The target is an NlpC/P60 domain-containing protein from the Terrabacteria group: MEVQAAPTYDAAADAEPVVSESVAYEGGSDTVSRAYACLGAPYVWGGVGPNGYDCSGLVSYCLTGQHTRLGTTYTFMGWPQVSDPQPGDVCVNWSHTGIYIGGGQMIHAADYGTGVIIGPVQSGMIIVRY

The starting binder is an antibody Fv: VH: QVQLVQSGGGVVQPRRSLRLSCAASGFTFGVYFMHWVRQAPGKGLEWVAVISYKSGNTYYADSVKGRFTVSRDNSKNTLYLQMNSLRAEDTSVYYCARVEVDGYRSDHDYAFMDTWGQGTLVTVSS VL: QPVLTQPPSASGSPGQRVTISCSGSSSNIGRNGVNWYQQLPGTAPKLLIYSNSKRASGVPDRFSGSKSGTSASLAISGLQSEDEAVYYCAALDNSKPGSSVFGGGTKLTVL

A model of the two together, with the target as the first chain:
């Protein structure tokens, strides 16, 4: 599978940052801890960290602890969907993804200029478990 | 040769059931998302359902949700559509399609239906 | 009602150029790749253009696709009689889990 020239993710999709910090979670705790540590990092197409992330690159890093691409949104859409979402699970639709942190919120690399923020799980997303 | 060969169509009365099959060959079936798309006589294409690779996550158009079930048997390289509680408006040619992806090394892939089955006519009439 | 909007018909004479439009929204064309399918009379649809502008294997270079914002266009130059078909645009749609959407189709007549 070959990577195409990168389209810019649509910043209008949603970037309503939640200013207050949530209580740290014990489930998928390494994943959630890595997600919180990425807040404020820039959005970079193809980015898997440490110097910037795209949406699936951030999720890949948070899940594995490695700065490598585990997959894309299309990959994650095929993972087992869960009925009882837990912090550290993955929110995904066809073109965007983030790490679920509870309370209907996720940490995601939202778009250029915005970077990695806390925001709501977006319309049409499913929640899957790695 | 990538091929999708369909079977299972026919004429059926309303409220009855029918199962369509789509046999795949020439590729590793189990690693592809698969779609069902239908076309009513004289009308355009309408997406019906998708099934993911591996885990079998399934999603449906509102028009068929609760009545149709997509499934796959990866050991037989076969995709199925179980159609229950059939209605006259379900009369269509049903196509199965394989989904291929472009741009794997980016945040999301573009996806497209690169291979289609030949179509299977389902007629629901009393 | 099709989610993507296409003109129901288009026509041109042999050798001319015709374009077919496709209009969608941010949840489909805006964020996902646009694909075009050709359906010749009595046959299954066949992939023509994928990922906005890439031609499927065997498709002549007189077929081209483009996308701008939430709209897309298929152009056919050097029109030939065998191009007479119905053309559908399509995209994945983020508004509902797993959703995919099609345009209503454009019947191209070669005069």
């Amino acid at each position: 599978m070959e990577v195409q020239a990168a389209p810019t993710y649509d910043a209008a999709a949603d970037a309503e940052p939640v200013v207050s910090e949530s209580v740290a979670y014990e489930g998928g705790s390494d994943t959630v801890s890595r997600a919180y540590a990425c807040l404020g990092a820039p959005y970079v197409w193809g980015g898997v960290g440490p110097n910037g992330y795209d949406c699936s690159g951030l999720v890949s890093y948070c899940l594995t602890g490695q700065h490598t691409r585990l997959g894309t949104t299309y990959t994650f859409m095929g993972w087992p969907q869960v009925s009882d979402p837990q912090p550290g699970d993955v929110c995904v639709n066809w073109s965007h993804t983030g790490i679920y942190i509870g309370g209907g919120q996720m940490i995601h690399a939202a778009d250029y200029g915005t970077g990695v923020i806390i925001g709501p799980v977006q319309s049409g997303m499913i929640i899957v478990r790695y | 040769q990538v091929q999708l060969v369909q079977s299972g169509g026919g004429v059926v009365q309303p409220r009855r059931s029918l199962r369509l099959s789509c046999a795949a060959s020439g590729f590793t079936f189990g690693v592809y998302f698969m779609h069902w798309v239908r076309q009513a006589p004289g009308k355009g294409l309408e997406w019906v359902a998708v099934i993911s690779y591996k885990s079998g996550n399934t999603y449906y158009a509102d028009s068929v949700k609760g009545r149709f079930t997509v499934s796959r048997d990866n050991s037989k390289n076969t995709l199925y559509l179980q159609m229950n509680s059939l209605r006259a408006e379900d009369t269509s040619v049903y196509y199965c399609a394989r989904v291929e992806v472009d741009g794997y090394r980016s945040d999301h892939d573009y996806a497209f239906m690169d291979t289609w089955g030949q179509g299977t006519l389902v007629t629901v009439s009393s | 009602q099709p989610v993507l909007t296409q003109p129901p018909s288009a026509s041109g004479s042999p050798g001319q150029r015709v374009t077919i439009s496709c209009s969608g929204s941010s949840s489909n064309i805006g964020r996902n790749g646009v694909n075009w399918y050709q359906q010749l009379p009595g046959t299954a649809p066949k992939l023509l253009i994928y990922s906005n502008s890439k031609r499927a294997s065997g498709v002549p270079d007189r077929f081209s696709g483009s996308k701008s914002g939430t709209s897309a266009s298929l152009a056919i130059s050097g029109l030939q009689s065998e191009d007479e078909a119905v053309y559908y645009c399509a995209a994945l749609d983020n508004s509902k889990p797993g959703s995919s959407v099609f345009g209503g189709g454009t019947k191209l007549t070669v005069l």

The site is mostly loops and short helical stretches. Heavy CDR-H3 reaches the target's Tyr43, Trp45 and Asp54 to Ser56, while CDR-H2 follows Thr75 to Gln81. Heavy Phe33 meets the target's Tyr74 and Trp94, and light CDR-L3 covers Asn93 to Ser95, Gly124 and Ile126.

Numbering is sequential along each chain. Binder residues are marked heavy or light, and unmarked ones belong to the target. All structures and outcomes here are model predictions, not experimental results. Each variant is compared with the parent sequence, the best design so far.

The first variant pairs heavy Val99Trp, where valine rests against Tyr74, with light Lys96Ser, where lysine grazes Gly124. Together they are predicted to destabilize the complex. The tryptophan reaches Trp94 and makes a backbone hydrogen bond to Tyr74, while the serine has no steady contact. The pose shifts, separating heavy Ala111 from Tyr74 and light Ser99 from Trp94, so the indole may be too bulky.

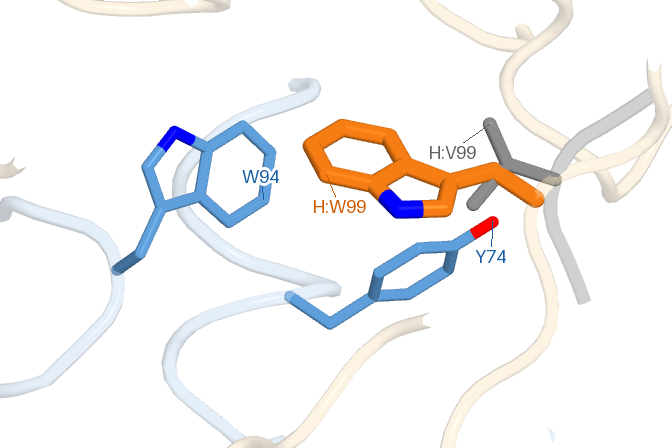
Heavy Val99Trp beside Tyr74 and Trp94, with the old side chain gray, the new one orange and target residues blue. Here and below, any dashes link polar atoms that lie close in one sampled model; only those that persist from model to model count as bonds in the text.

Heavy Asn57Ile replaces an amide that hydrogen-bonds to the backbone of Met77 and Trp79. With it comes heavy Asp107Ala, at a residue bonded to Tyr43, Asp54, Ser56 and Thr73. The target is expected to find this a far looser partner. No reliable pose emerges. Neither new side chain can hydrogen-bond, so either could be responsible.

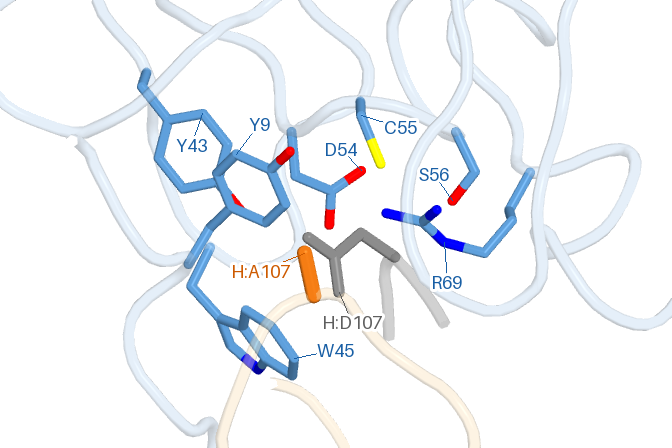
Heavy Asp107Ala laid onto the parent's pose, near Tyr43, Asp54, Cys55 and Ser56.

Heavy Tyr110Val changes a residue with no steady target contact, and light Asn32Ala one that only brushes Trp94 and Ser95. The variant shows poorer predicted binding. Neither replacement engages the target, the pose moves, and heavy Asp107 loses its backbone bond to Asp54. The old residues may help shape their loops.

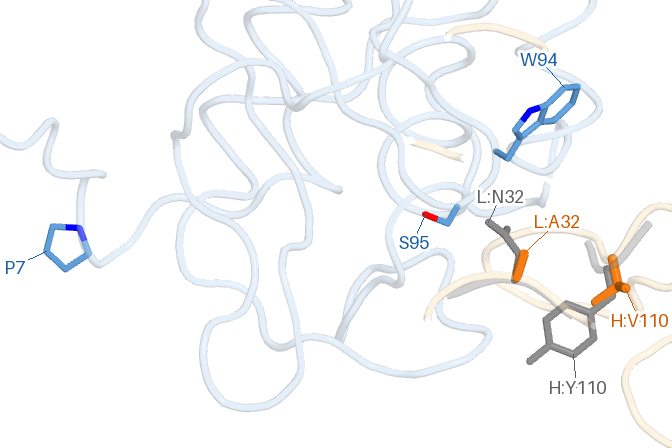
Light Asn32Ala and heavy Tyr110Val, with Trp94 and Ser95.

Heavy Gly30Ser falls outside the contact surface, while light Ser99His changes a residue whose backbone hydrogen-bonds to Trp94. Adding them should make binding tighter, by prediction, and this becomes the parent sequence. The histidine keeps the backbone bond and the new serine stays clear of the target. Heavy Phe33 leaves Gly78 and heavy Asp107 loses its backbone bond to Asp54, so the contacts do not explain the gain.

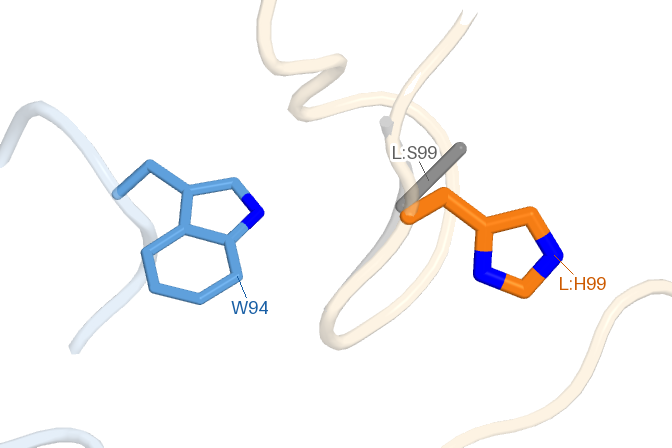
Light Ser99His next to Trp94.

Heavy Phe33Leu removes a ring lying against Tyr74, Met77 and Trp94, and light Pro97Ser removes one lying against Gly124 and Ile126. The pair is computed to destabilize the complex severely, leaving no trustworthy pose. Trimming both nonpolar surfaces, and loosening CDR-L3 by removing its proline, may be too much at once.

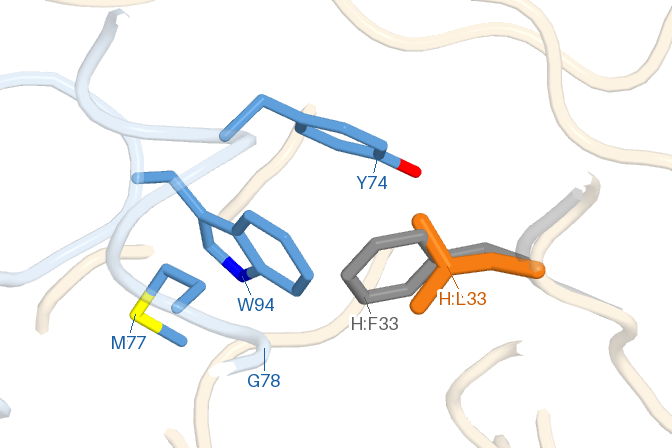
Heavy Phe33Leu laid onto the parent's pose, among Tyr74, Met77, Gly78 and Trp94.

Heavy Phe33Trp enlarges that same ring, while heavy Asn57Asp puts a charge on the residue bonded to the Met77 and Trp79 backbone. The target is predicted to find this a much looser partner. The model cannot place it with confidence. Aspartate lacks the amide's ability to donate to backbone carbonyls, a plausible cause, though the tryptophan could contribute.

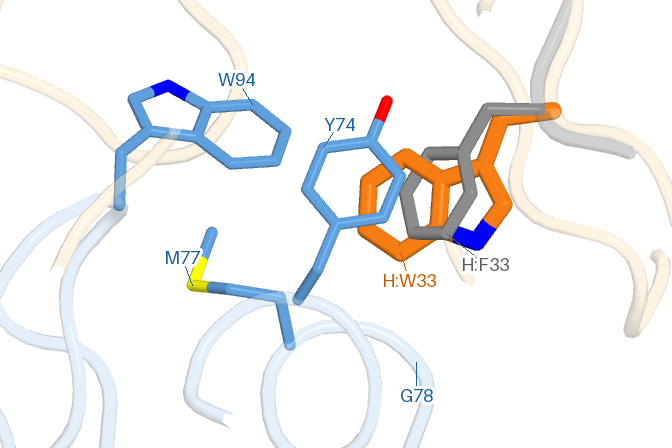
Heavy Phe33Trp laid onto the parent's pose, with Tyr74, Met77, Gly78 and Trp94.

Heavy Tyr53Gln replaces a ring that covers Gly78 and bonds to the Thr75 backbone. Heavy Asp107Glu lengthens the acid that bonds to Tyr43 and sits close to the like charge of Asp54. This variant shows poorer modelled binding. Glutamate preserves the aspartate's bonds, but glutamine loses Thr75 and scarcely reaches Gly78, making the missing tyrosine the more visible cost.

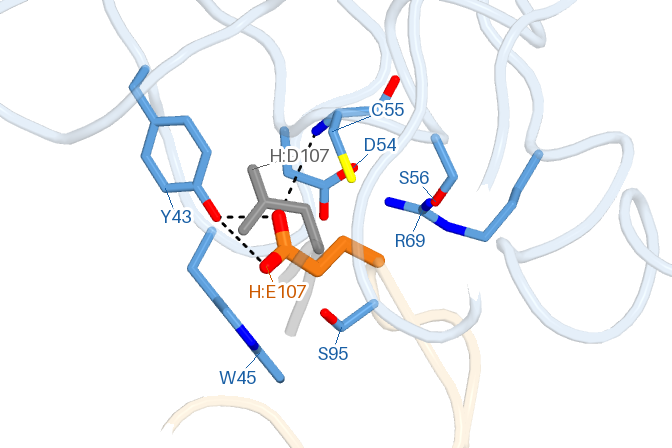
Heavy Asp107Glu near Tyr43, Asp54, Cys55 and Ser56.

Heavy Phe33Tyr adds a hydroxyl to the ring between Tyr74, Met77 and Trp94, and heavy Ser106Gln extends a residue resting on Trp45. Predicted binding is about the same, and the parent stays. The tyrosine bonds to the backbone of Tyr74 and Gly78 but gives up Met77, and the glutamine still lies on Trp45. The new bonds may only repay the cost of stripping water from the hydroxyl.

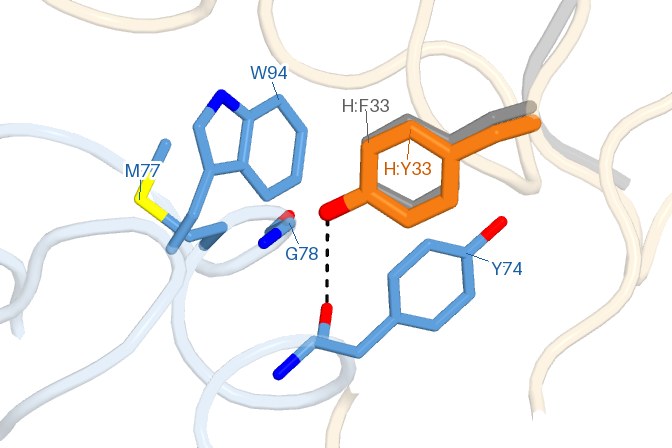
Heavy Phe33Tyr with Tyr74, Met77, Gly78 and Trp94.

Heavy Ser52Arg enlarges a residue just brushing Gly78, and heavy Asp107Tyr replaces the acid beside Tyr43 and Asp54. The predicted result is a greatly destabilized complex. In a shifted pose, arginine takes over the bonds to Met77 and Trp79, and heavy Asn57 loses them. The tyrosine keeps only a backbone bond to Ser56. Both replacements seem too large for the existing arrangement.

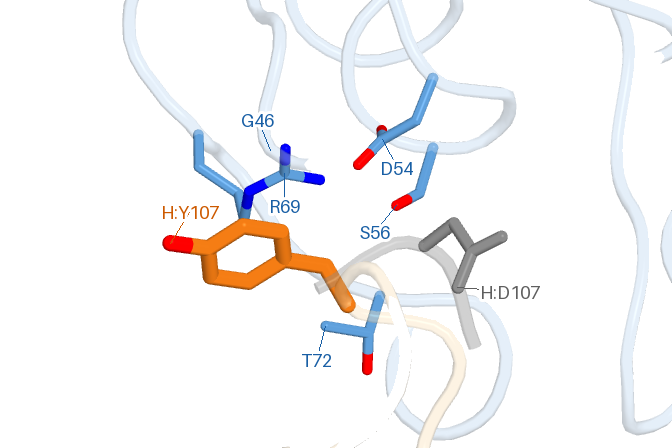
Heavy Asp107Tyr near Asp54, Ser56 and Arg69, with the old binder laid onto the new pose.

Heavy Asp107His removes the negative charge next to Asp54, while light Asn94Gln lengthens a residue that touches Asn93 and bonds to Ser95. The target is expected to find this a far looser partner. Yet both replacements retain their predecessors' hydrogen bonds and packing. The contacts offer no explanation, and relieving the apparent charge clash does not rescue the pair.

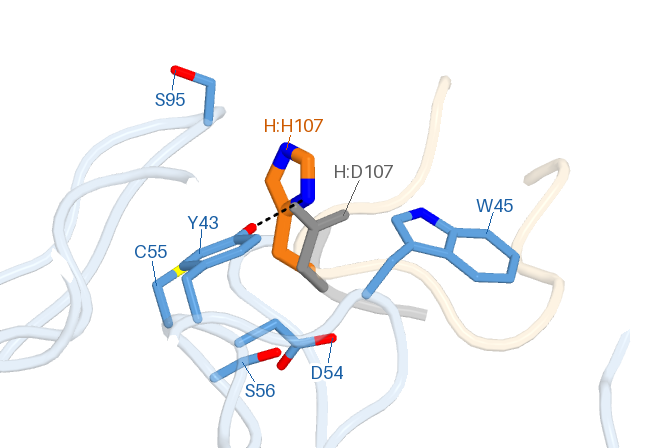
Heavy Asp107His near Tyr43, Asp54, Cys55 and Ser56, with the old binder laid onto the new pose.

Heavy Val99Leu extends the residue against Tyr74, and light Arg31Ser shortens one grazing Ser95 and His96. The variant shows better predicted binding and becomes the parent sequence. Leucine packs against Trp94, and serine stays marginally near Ser95. CDR-H3 contacts reorganize: heavy Arg105 gains a backbone bond to Arg69, heavy Ser106 bonds to Trp45 and heavy Asp107 to the Cys55 backbone, while heavy Asp109 releases Thr72 and heavy His108 leaves Ser95. Leucine may reach Trp94 without tryptophan's crowding, though the two mutations cannot be credited separately.

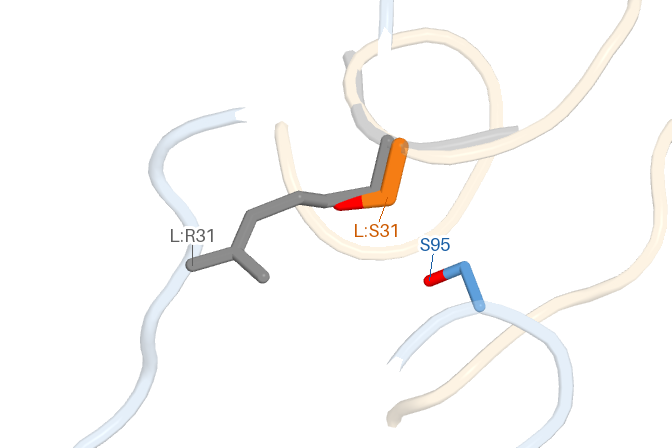
Light Arg31Ser beside Ser95, with the old binder laid onto the new pose.

Heavy Asn57His puts a ring in place of the amide bonded to Met77 and Trp79, and light Ser31Leu enlarges the residue skimming Ser95. Adding these is predicted to make binding much weaker. Histidine spreads over Gly78 to Gln81 and keeps only the Trp79 bond, while leucine gains nothing. The pose shifts, costing heavy Tyr53 its packing on Thr75 and heavy Tyr59 its packing on Ile126. The ring probably pushes its neighbors out of register.

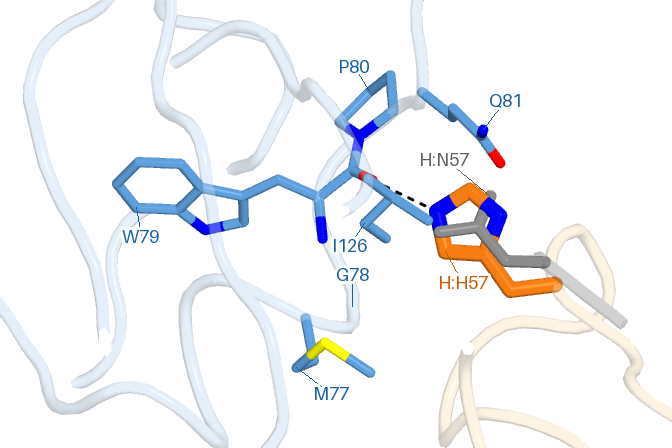
Heavy Asn57His along Met77 to Gln81, with Ile126.

Heavy Phe33Leu, at a ring now touching Met77 and Trp94, is paired with heavy Arg105Ser, at the backbone link to Arg69. The modelled complex is destabilized. Serine keeps that link, but leucine reaches only Trp94, and heavy Ala111 loses a backbone bond to Tyr74. Both variants with this leucine fare worse, which suggests the position needs an aromatic ring.

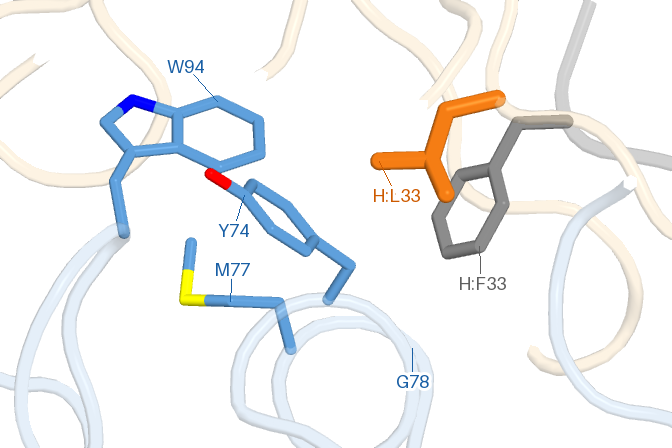
Heavy Phe33Leu among Tyr74, Met77, Gly78 and Trp94.

Heavy Asp107Phe replaces the acid now bonded to Cys55 and Ser56, and heavy His108Lys replaces a ring that packs and hydrogen-bonds against Trp45. The target should find this a looser partner, according to the model. Phenylalanine lies against Tyr43 and Trp45 without hydrogen bonds, and lysine hardly contacts Trp45 or Ser95. The loop's backbone bonds to Arg69 and Tyr74 also go, so nonpolar packing seems a poor substitute for this polar network.

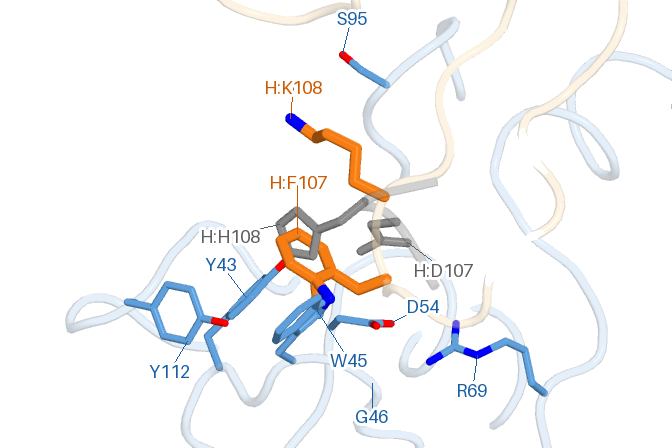
Heavy Asp107Phe and His108Lys near Tyr43, Trp45, Asp54 and Ser95.

Heavy Phe33Trp, against Met77 and Trp94, now comes with heavy Ser55Thr, at a serine that bonds to the Gly78 and Trp79 backbone and touches Pro80. The variant shows essentially unchanged predicted binding, and the parent stays. As the pose shifts, tryptophan adds Gly78 packing and a bond to the Tyr74 backbone, while threonine loses steady contact. Gain and loss may cancel. This tolerance of tryptophan points toward heavy Asn57Asp in the earlier pairing, although the parent differs.

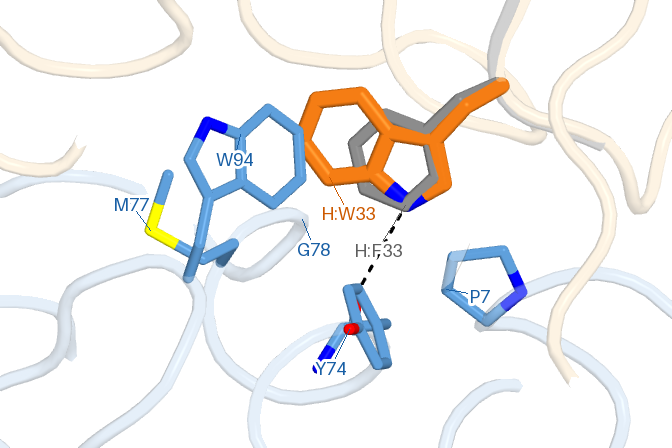
Heavy Phe33Trp with Tyr74, Met77, Gly78 and Trp94, the old binder laid onto the new pose.

Heavy Asp107Glu lengthens the acid at Cys55 and Ser56, and light Gly98Phe adds a ring where glycine only skirts Met77 and Trp94. Adding them is expected to make binding far weaker. Phenylalanine packs on Met77, Trp94 and Ile126, but the pose moves and heavy Tyr59 loses Ile126. Glutamate trades Cys55 and Ser56 for Tyr43 and Trp45. Since it kept its place in the earlier variant, the new ring may be driving the displacement.

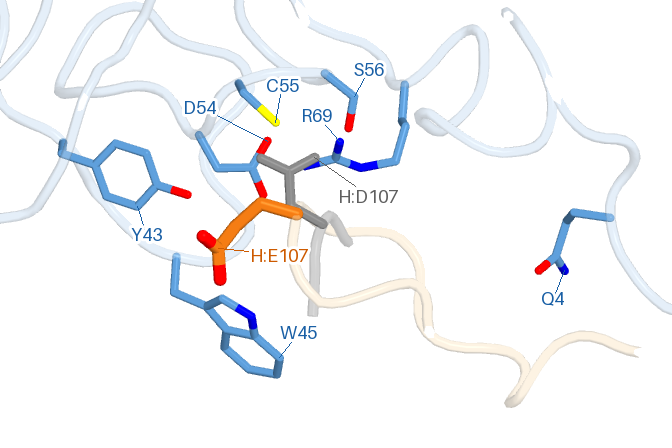
Heavy Asp107Glu near Tyr43, Trp45, Asp54, Cys55 and Ser56.

Heavy Tyr110Glu changes a residue now grazing Tyr74, and light Pro97Arg replaces the proline against Gly124 and Ile126. The pair is predicted to destabilize the complex strongly. Glutamate makes no steady contact, and arginine only brushes Gln81, Gly124 and Ile126. The shifted pose improves heavy Phe33's packing but costs contacts at Thr75, Arg69 and Trp45. A flexible, charged side chain probably suits this patch less well than compact proline.

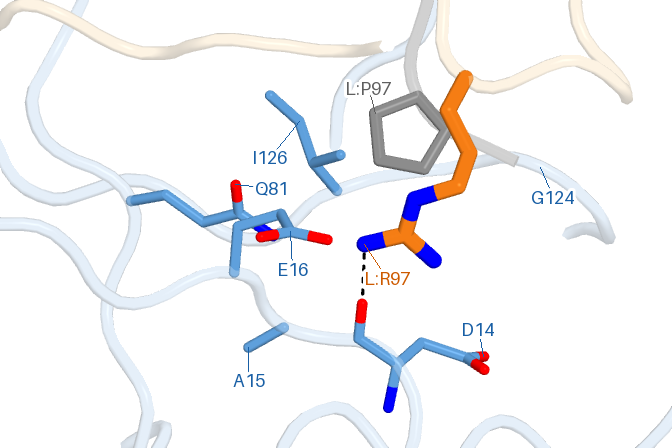
Light Pro97Arg near Gln81, Gly124 and Ile126.

The best design carries heavy Gly30Ser and Val99Leu with light Arg31Ser and Ser99His. It is predicted to bind far better than the start, with a confidently modelled interface.

Its sequence is: VH: QVQLVQSGGGVVQPRRSLRLSCAASGFTFSVYFMHWVRQAPGKGLEWVAVISYKSGNTYYADSVKGRFTVSRDNSKNTLYLQMNSLRAEDTSVYYCARLEVDGYRSDHDYAFMDTWGQGTLVTVSS VL: QPVLTQPPSASGSPGQRVTISCSGSSSNIGSNGVNWYQQLPGTAPKLLIYSNSKRASGVPDRFSGSKSGTSASLAISGLQSEDEAVYYCAALDNSKPGHSVFGGGTKLTVL

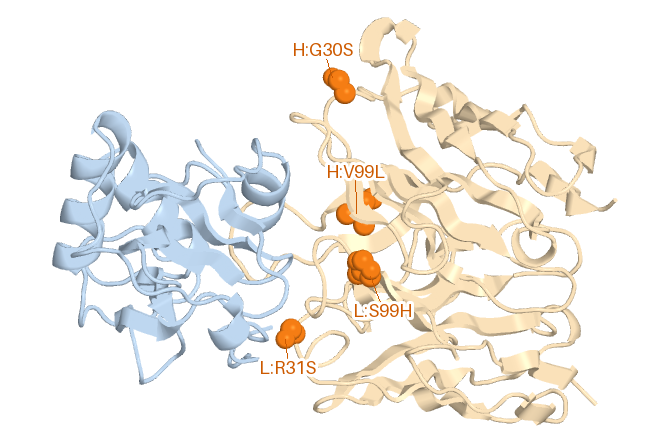
The final complex, with the target pale blue, the binder pale orange and side chains that differ from the start as orange spheres.

The predictions favor a binder that covers the target's Tyr74, Met77 and Trp94 with well-sized nonpolar groups: an aromatic ring at heavy 33, where phenylalanine, tyrosine and tryptophan all appear workable, and leucine rather than tryptophan at heavy 99. The exposed backbone from Thr75 to Trp79 suits the hydrogen-bond donors heavy Tyr53, Ser55 and Asn57, with heavy Tyr59 reaching Gln81 and Ile126. Around Trp45 and Ser56, the models prefer the polar set of heavy Ser106, Asp107 and His108. Every variant replacing that aspartate fares worse, despite its closeness to Asp54. On the light chain, they favor keeping Pro97 against the target's Gly124 and Ile126, Asn94 at Ser95, and the backbone bond from light His99 to Trp94.

Because mutations come in pairs, these preferences remain inferences. What the predictions discourage is extra bulk at heavy 52, heavy 57 or light 98, and replacing heavy Tyr110 merely because it makes little contact. New contacts seem to count for little when they displace the ones already there.